# Side-chain replacements in a nanobody against UPF0235 protein EA377_13595

The surface covered by the nanobody consisted of β-strands and adjoining loops of EA377_13595, a UPF0235 protein from Phycisphaerae. It mixed acidic and basic side chains with hydrophobic ones.

Target sequence, possibly a single domain: MQRQFSMRHRPGICLNREAGASWPYTEPMRIEADGEDVLLWIKAVPGASRDQVAGTVGARLKVRTSAPPEGGKANKAICNVIAAALGRKPREVSIESGATNPEKIIRIARATVDDVHQRLAEVGA

Starting nanobody: QVQLQESGGGLVQAGGSLRLSCAASGSVISIGDVTWYRQAPGKQREWVATMSSSGNKFYASSVEGRFTLSRDNAKNTVYLQMNSLKPEDTAVYYCNLWLGGKTYWGQGTQVTVSS

This is the structural model for those sequences.
Amino acid sequence: MQRQFSMRHRPGICLNREAGASWPYTEPMRIEADGEDVLLWIKAVPGASRDQVAGTVGARLKVRTSAPPEGGKANKAICNVIAAALGRKPREVSIESGATNPEKIIRIARATVDDVHQRLAEVGA
Amino acid sequence: QVQLQESGGGLVQAGGSLRLSCAASGSVISIGDVTWYRQAPGKQREWVATMSSSGNKFYASSVEGRFTLSRDNAKNTVYLQMNSLKPEDTAVYYCNLWLGGKTYWGQGTQVTVSS
Repeated sequence: MQRQFSMRHRPGICLNREAGASWPYTEPMRIEADGEDVLLWIKAVPGASRDQVAGTVGARLKVRTSAPPEGGKANKAICNVIAAALGRKPREVSIESGATNPEKIIRIARATVDDVHQRLAEVGA
Repeated sequence: QVQLQESGGGLVQAGGSLRLSCAASGSVISIGDVTWYRQAPGKQREWVATMSSSGNKFYASSVEGRFTLSRDNAKNTVYLQMNSLKPEDTAVYYCNLWLGGKTYWGQGTQVTVSS
């Protein structure tokens, strides 16, 4: 795939995901490695009849919830829905940051960016 | 074309403070999400903090309560105030900008915390 250097006008050389050496050009969803884990940027959207992964809002995975996204109840439901979408156990998915905010960063334990990206694509996210 | 420049790194004793800046220049009308990462020698890069385009602030648990984000929109600059620094905070700090579905990276600034 196309990579490198100058980003907005001339897709260049394929680069890795590390700083300075190569830069991805466009990702529809922000998923990043953090040690052996993965961070997933999400936006929780209230008012759904059931909890579900439902596409994106900008670069964030859209997660619809039946509870307000500012509360702890929504947090557990959000982690459970993401875990199910990834074929993972609930304990492997946690709120890294944003527990009281509709914008949240989710940590997925012992995962790779490619695997998470592929699993979310398979479920229509 | 967007360019990022980190500054403010240096050598400091444990317990001290530094303020890092991430300044965006070029074809930037407004700053999107700005994230700080750090990488210590021999370690994988780790997430530190994110200032979202909405102004929300997010911190890794290892730095929560010690590091504070702020933003100056007129200068297209995000700051990371680092207090109560520990030797474990020693790393090259990189800022990254998520804008228009693209990621832009700075070259990094060294932070060294001596015991």

Numbering is sequential along each chain, with no antibody scheme. All structures and effects on binding were computed, and none was measured experimentally.

At the start, the binder's CDR1 reached target R30 and R60, CDR2 lay along target S97, N101, E103 and I105, and CDR3 met target R30 and A59. Framework residues contacted target E32, D34 and L39, among others. Each design was made from the best design so far and compared with it. Replacements always refer to the binder.

## The loops facing target W41, E27 and R60

T50A, in CDR2, decreased predicted affinity and was not kept. The threonine had only grazed target W41 and I105, yet with alanine the binder could not be placed reliably. Such light contacts do not explain the loss.

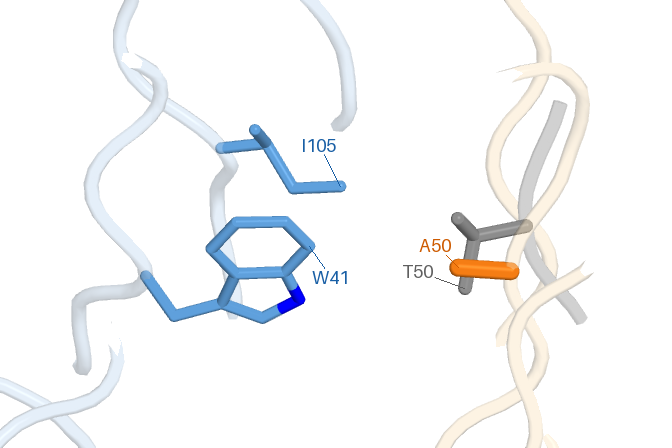
T50A beside target W41 and I105, with the old side chain gray, the new one orange and target residues blue, as in all close-ups. Dashes in these pictures mark polar contacts in a single prediction; some don't hold up in repeat predictions, and the text doesn't count them.

G100V+Y104F, both in CDR3, increased predicted affinity and gave the new best design so far. Valine brushed target E27, where glycine had made no steady contact, and neither aromatic residue at binder position 104 engaged the target. The pose shifted, so the gain may have come from loop shape, but neither replacement could be credited alone.

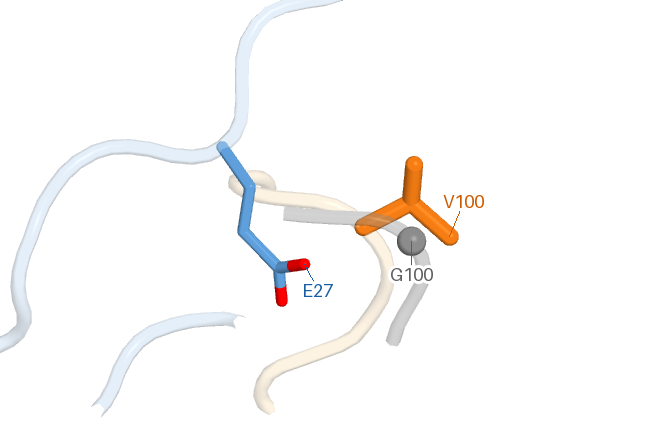
G100V near target E27.

D33E, in CDR1, was predicted to impair binding and was dropped. In the best design so far, the aspartate only just reached target R30 and R60. The longer glutamate formed salt bridges with both, but the pose shifted, and any benefit may have been offset elsewhere.

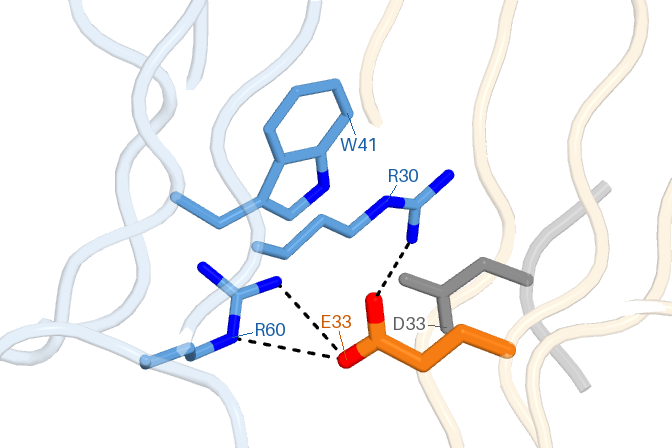
D33E with target R30, W41 and R60.

## CDR2 along target S97 to I105, and the neighboring loops

K57P+F58L, in CDR2, left predicted affinity essentially unchanged and was not adopted. Neither lysine nor proline contacted the target steadily. The phenylalanine had lain against target S97, G98, E103 and I105, whereas leucine kept only I105. The pose shifted and binder N56 lost its hydrogen bond to target N101, apparently at little net cost.

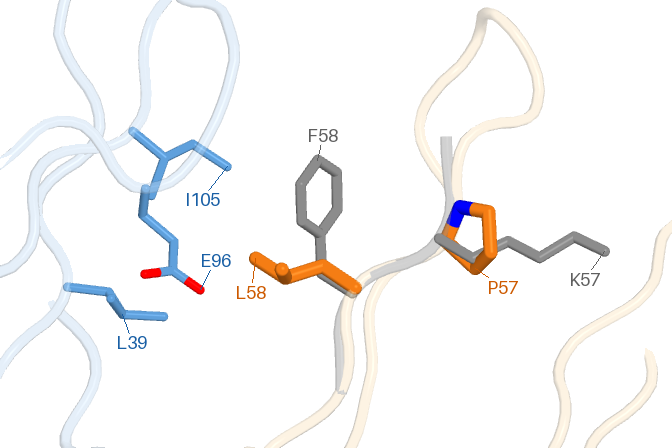
K57P+F58L with target L39, E96 and I105, the old binder superposed on the new pose.

S52R+N56H+Y59W, all in CDR2, sharply decreased predicted affinity and was discarded. Binder S52 and N56 had hydrogen-bonded to target E103, N56 also to N101, and the backbone of binder Y59 to target S97. No dependable pose remained. Although arginine complements glutamate in charge, the larger side chains may not have fitted this close polar network.

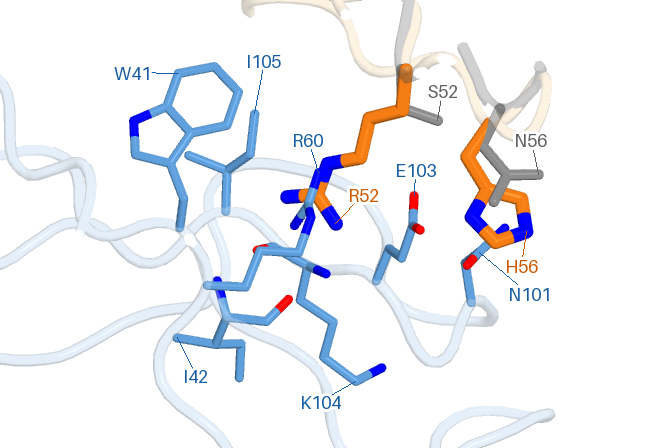
S52R and N56H on the earlier design's pose, with target W41, I42, R60, N101, E103, K104 and I105.

D33Y+V100L+G101R, spanning CDR1 and CDR3, was predicted to impair binding severely and was set aside. The original residues had made light contacts, D33 with target R30 and R60, V100 with E27, and G101 with W23, E27 and P28. The variant had no reliable pose. Added bulk, or the loss of an acid beside the target's arginines, could have been responsible.

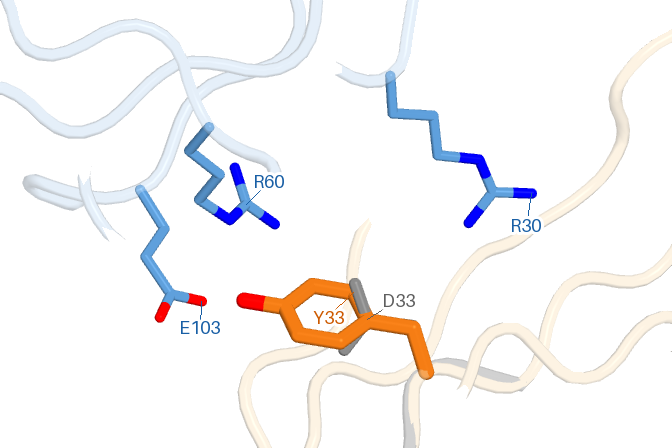
D33Y on the earlier design's pose, with target R30, R60 and E103.

With F58L+V100G+T103D, in CDR2 and CDR3, predicted affinity fell steeply, and the design was rejected. It shrank the side chain lying against target S97 and I105, removed the valine near target E27, and put an acid where threonine had made no steady contact. The binder could not be placed with confidence. F58L had been tolerated alongside K57P, which cast more suspicion on the CDR3 replacements.

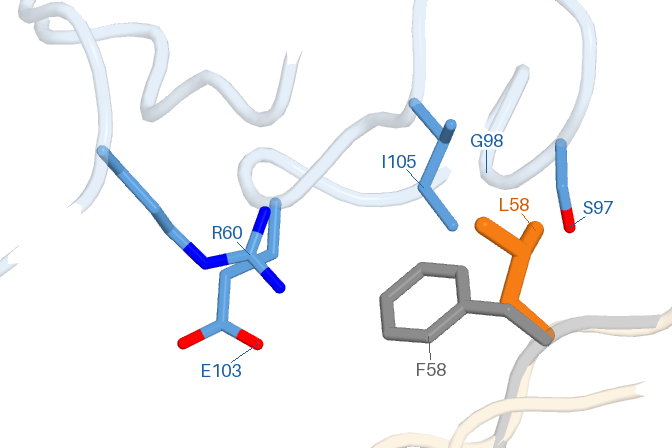
F58L on the earlier design's pose, with target R60, S97, G98, E103 and I105.

S54N+N96H, in CDR2 and CDR3, also caused a large decrease in predicted affinity and was not kept. The serine had hydrogen-bonded to target E103, and the asparagine had just reached target R30. Both new side chains were larger and may have crowded these sites, but no dependable pose emerged to show this.

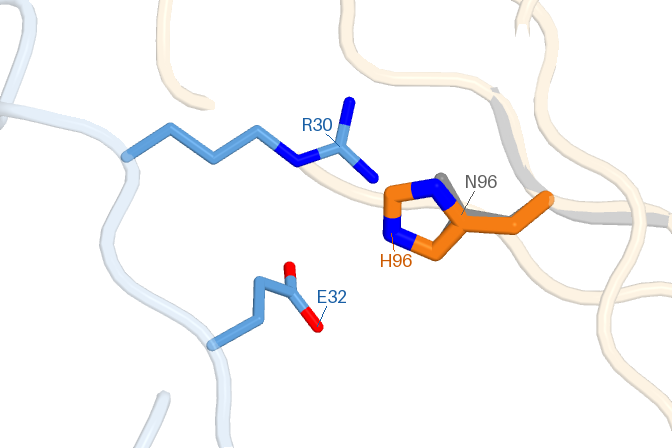
N96H on the earlier design's pose, with target R30 and E32.

S54T+F58L+T103R, in CDR2 and CDR3, was predicted to improve binding and became the best design so far. Threonine at binder position 54 preserved the hydroxyl and its hydrogen bond to target E103. Leucine rested against target S97 and I105 while giving up G98 and E103. Binder R103 gained a salt bridge and close packing with target E32, despite lying near the like charge of target R30. That bridge was a plausible source of the gain, although the arginine was not introduced alone.

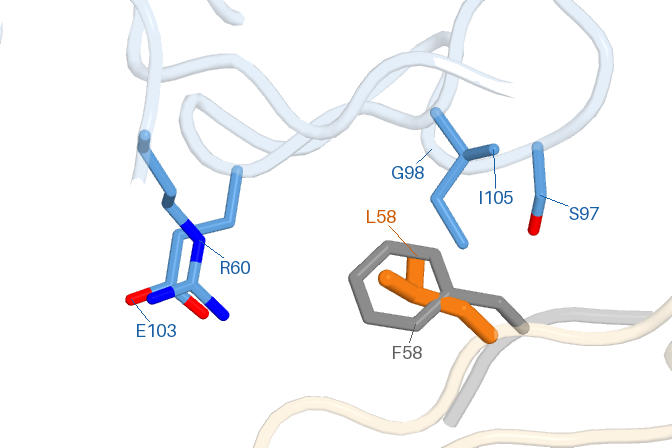
F58L with target R60, S97, G98, E103 and I105.

## The charged patch around target R30 and E32, and its CDR2 border

T35Q+S52T, in CDR1 and CDR2, greatly decreased predicted affinity and was dropped. Binder T35 had hydrogen-bonded to target R30, and binder S52 to target E103. Both new residues could form hydrogen bonds, yet no reliable pose was found, suggesting that size or geometry mattered at one or both sites.

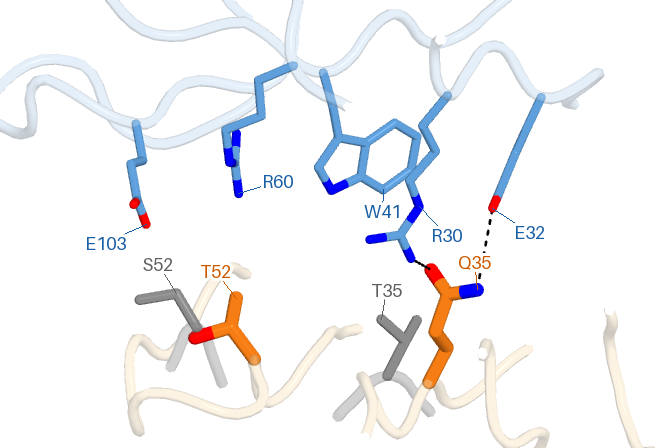
T35Q+S52T with target R30, E32, W41, R60 and E103.

T54S+K102E+R103S, in CDR2 and CDR3, was predicted to impair binding strongly and was discarded. The binder adopted a different pose, in which its S54 lost target E103 and merely grazed N101. Binder S103 hydrogen-bonded to target E27 in place of the arginine's salt bridge to E32, and binder E102 brushed E27 where lysine had made no steady contact. A less positive CDR3 probably suited these acidic target residues poorly.

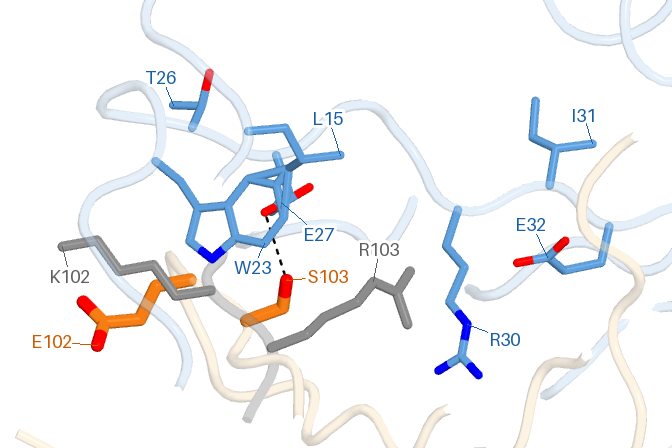
K102E and R103S with target L15, W23, T26, E27, R30, I31 and E32.

Y59Q, in CDR2, increased predicted affinity and was carried forward. Glutamine kept the tyrosine's backbone hydrogen bond to target S97, and nearby binder S61 gained a hydrogen bond to target E96. The benefit therefore seemed indirect, with the slimmer side chain perhaps letting this segment settle against the target strand.

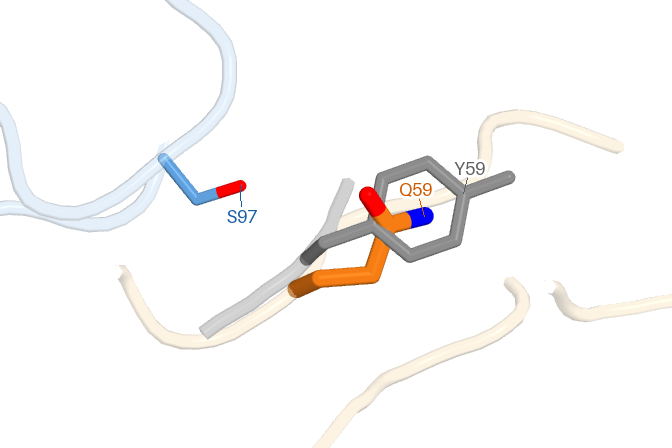
Y59Q beside target S97.

D33F+S52G+N96G, with one replacement in each CDR, lowered predicted affinity sharply and was rejected. By this stage binder D33 formed salt bridges with target R30 and R60, which phenylalanine could not provide. The glycines removed the hydroxyl bonded to target E103 and a light contact with target R30. No credible pose remained, and the individual effects could not be separated.

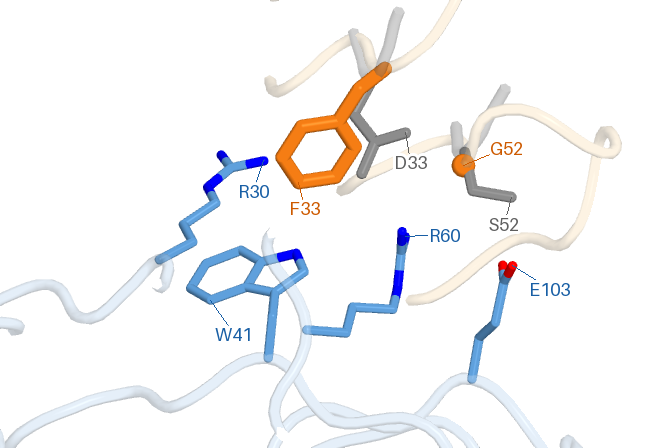
D33F and S52G on the earlier design's pose, with target R30, W41, R60 and E103.

T35L, in CDR1, was predicted to impair binding severely and was not kept. Leucine could not reproduce the threonine's hydrogen bond to target R30, and the binder could no longer be placed reliably. Together with the design containing T35Q, this suggested a need for a side chain both small and polar.

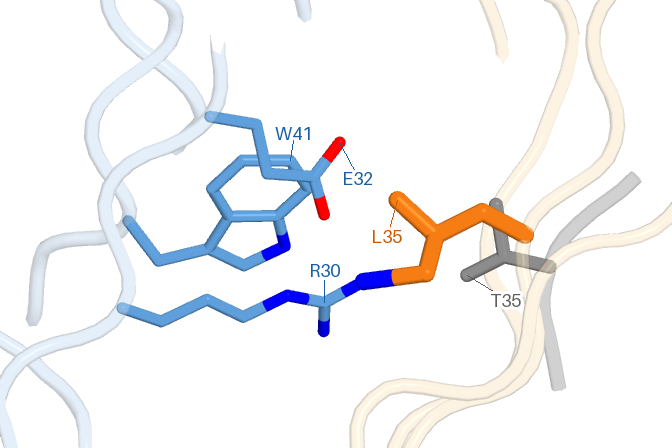
T35L with target R30, E32 and W41.

R103D, in CDR3, produced a large decrease in predicted affinity and was dropped. The salt bridge to target E32 disappeared, and in a different pose the aspartate only grazed target T26. Repulsion from E32 was a likely cause, consistent with the earlier design containing T103D.

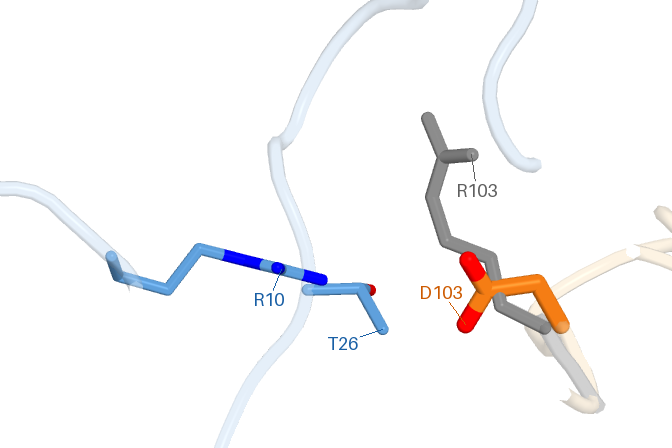
R103D with target R10 and T26, the old binder superposed on the new pose.

## CDR3 at target E27 to E32, with the CDR2 strand contacts

T54S+W98Y+V100N, in CDR2 and CDR3, decreased predicted affinity and was not adopted. Binder S54 retained the hydrogen bond to target E103. Tyrosine, like tryptophan, lay against target R30 and A59, but it hydrogen-bonded to the backbone of target P28 instead of to E27. Asparagine still brushed target E27 but lost the valine's light contact with Y25. The pose shifted, and no single cause could be assigned.

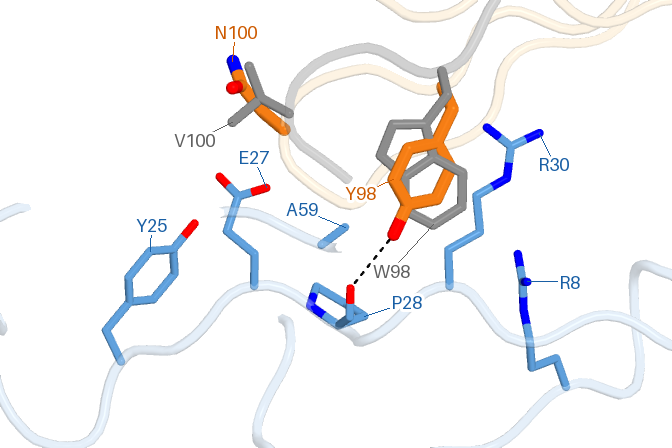
W98Y and V100N with target R8, Y25, E27, P28, R30 and A59.

W98Q, in CDR3, was predicted to impair binding greatly and was discarded. Glutamine kept the hydrogen bond to target E27 and the contact with A59, but no longer covered R30. As the pose shifted, binder D33 lost its salt bridge to target R30, W47 its contact with target S97, and N56 its hydrogen bond to target E103. The broad aromatic ring thus appeared to steady the wider interface.

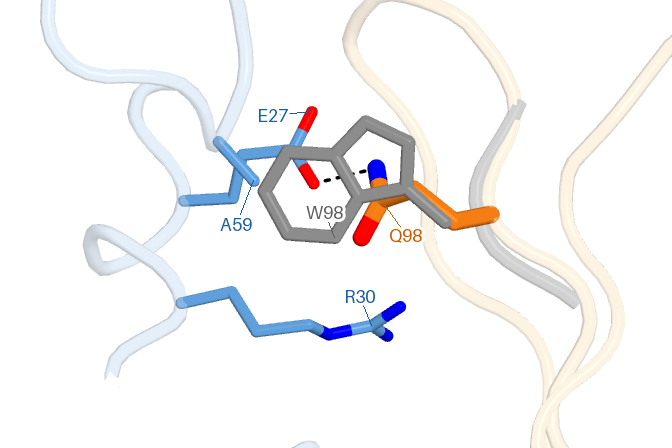
W98Q with target E27, R30 and A59, the old binder superposed on the new pose.

T54P+L58D+R103Y, in CDR2 and CDR3, decreased predicted affinity sharply and was rejected. Proline lacked the hydroxyl that had bonded to target E103. Aspartate hydrogen-bonded to target S97 but lost the hydrophobic contact with I105, and tyrosine offered target E32 a hydrogen bond in place of a salt bridge. Binder W47 and N56 also lost packing against target W41 and N101, respectively. The new hydrogen bonds apparently did not compensate.

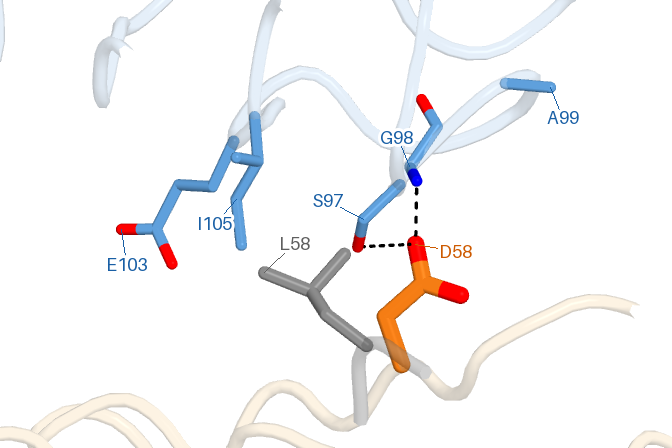
L58D with target S97, G98, A99, E103 and I105.

## The interface as a whole

The best design overall carried S54T+F58L+Y59Q+G100V+T103R+Y104F. Its predicted affinity was far higher than that of the starting nanobody, and its interface was modelled with confidence.

Final sequence: QVQLQESGGGLVQAGGSLRLSCAASGSVISIGDVTWYRQAPGKQREWVATMSSTGNKLQASSVEGRFTLSRDNAKNTVYLQMNSLKPEDTAVYYCNLWLVGKRFWGQGTQVTVSS

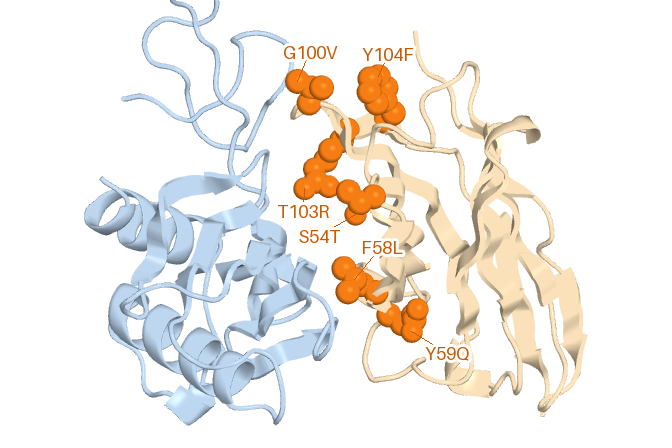
The final complex, with the target pale blue, the binder pale orange and side chains that differ from the start as orange spheres.

Around target R30 and R60, the predictions favored a short acid at binder position 33, a small polar threonine at 35 and tryptophan at 98. Target E32 was well served by arginine at binder position 103, alongside a hydrogen bond from framework Y37. At target E103, they favored compact hydrogen-bonding side chains, namely binder S52, T54 and N56. Target I105 suited leucine or phenylalanine at binder position 58, next to the unvaried framework W47, which covered target L39, W41 and I105. Glutamine was preferred to tyrosine at binder position 59.

The clearest things to avoid, each predicted to impair binding alone, were leucine at binder position 35, glutamine at 98 and aspartate at 103, followed by glutamate at 33 and alanine at 50. Combined replacements also argued, less directly, against bulky residues facing target E103 and against losing the acid beside the target's arginines.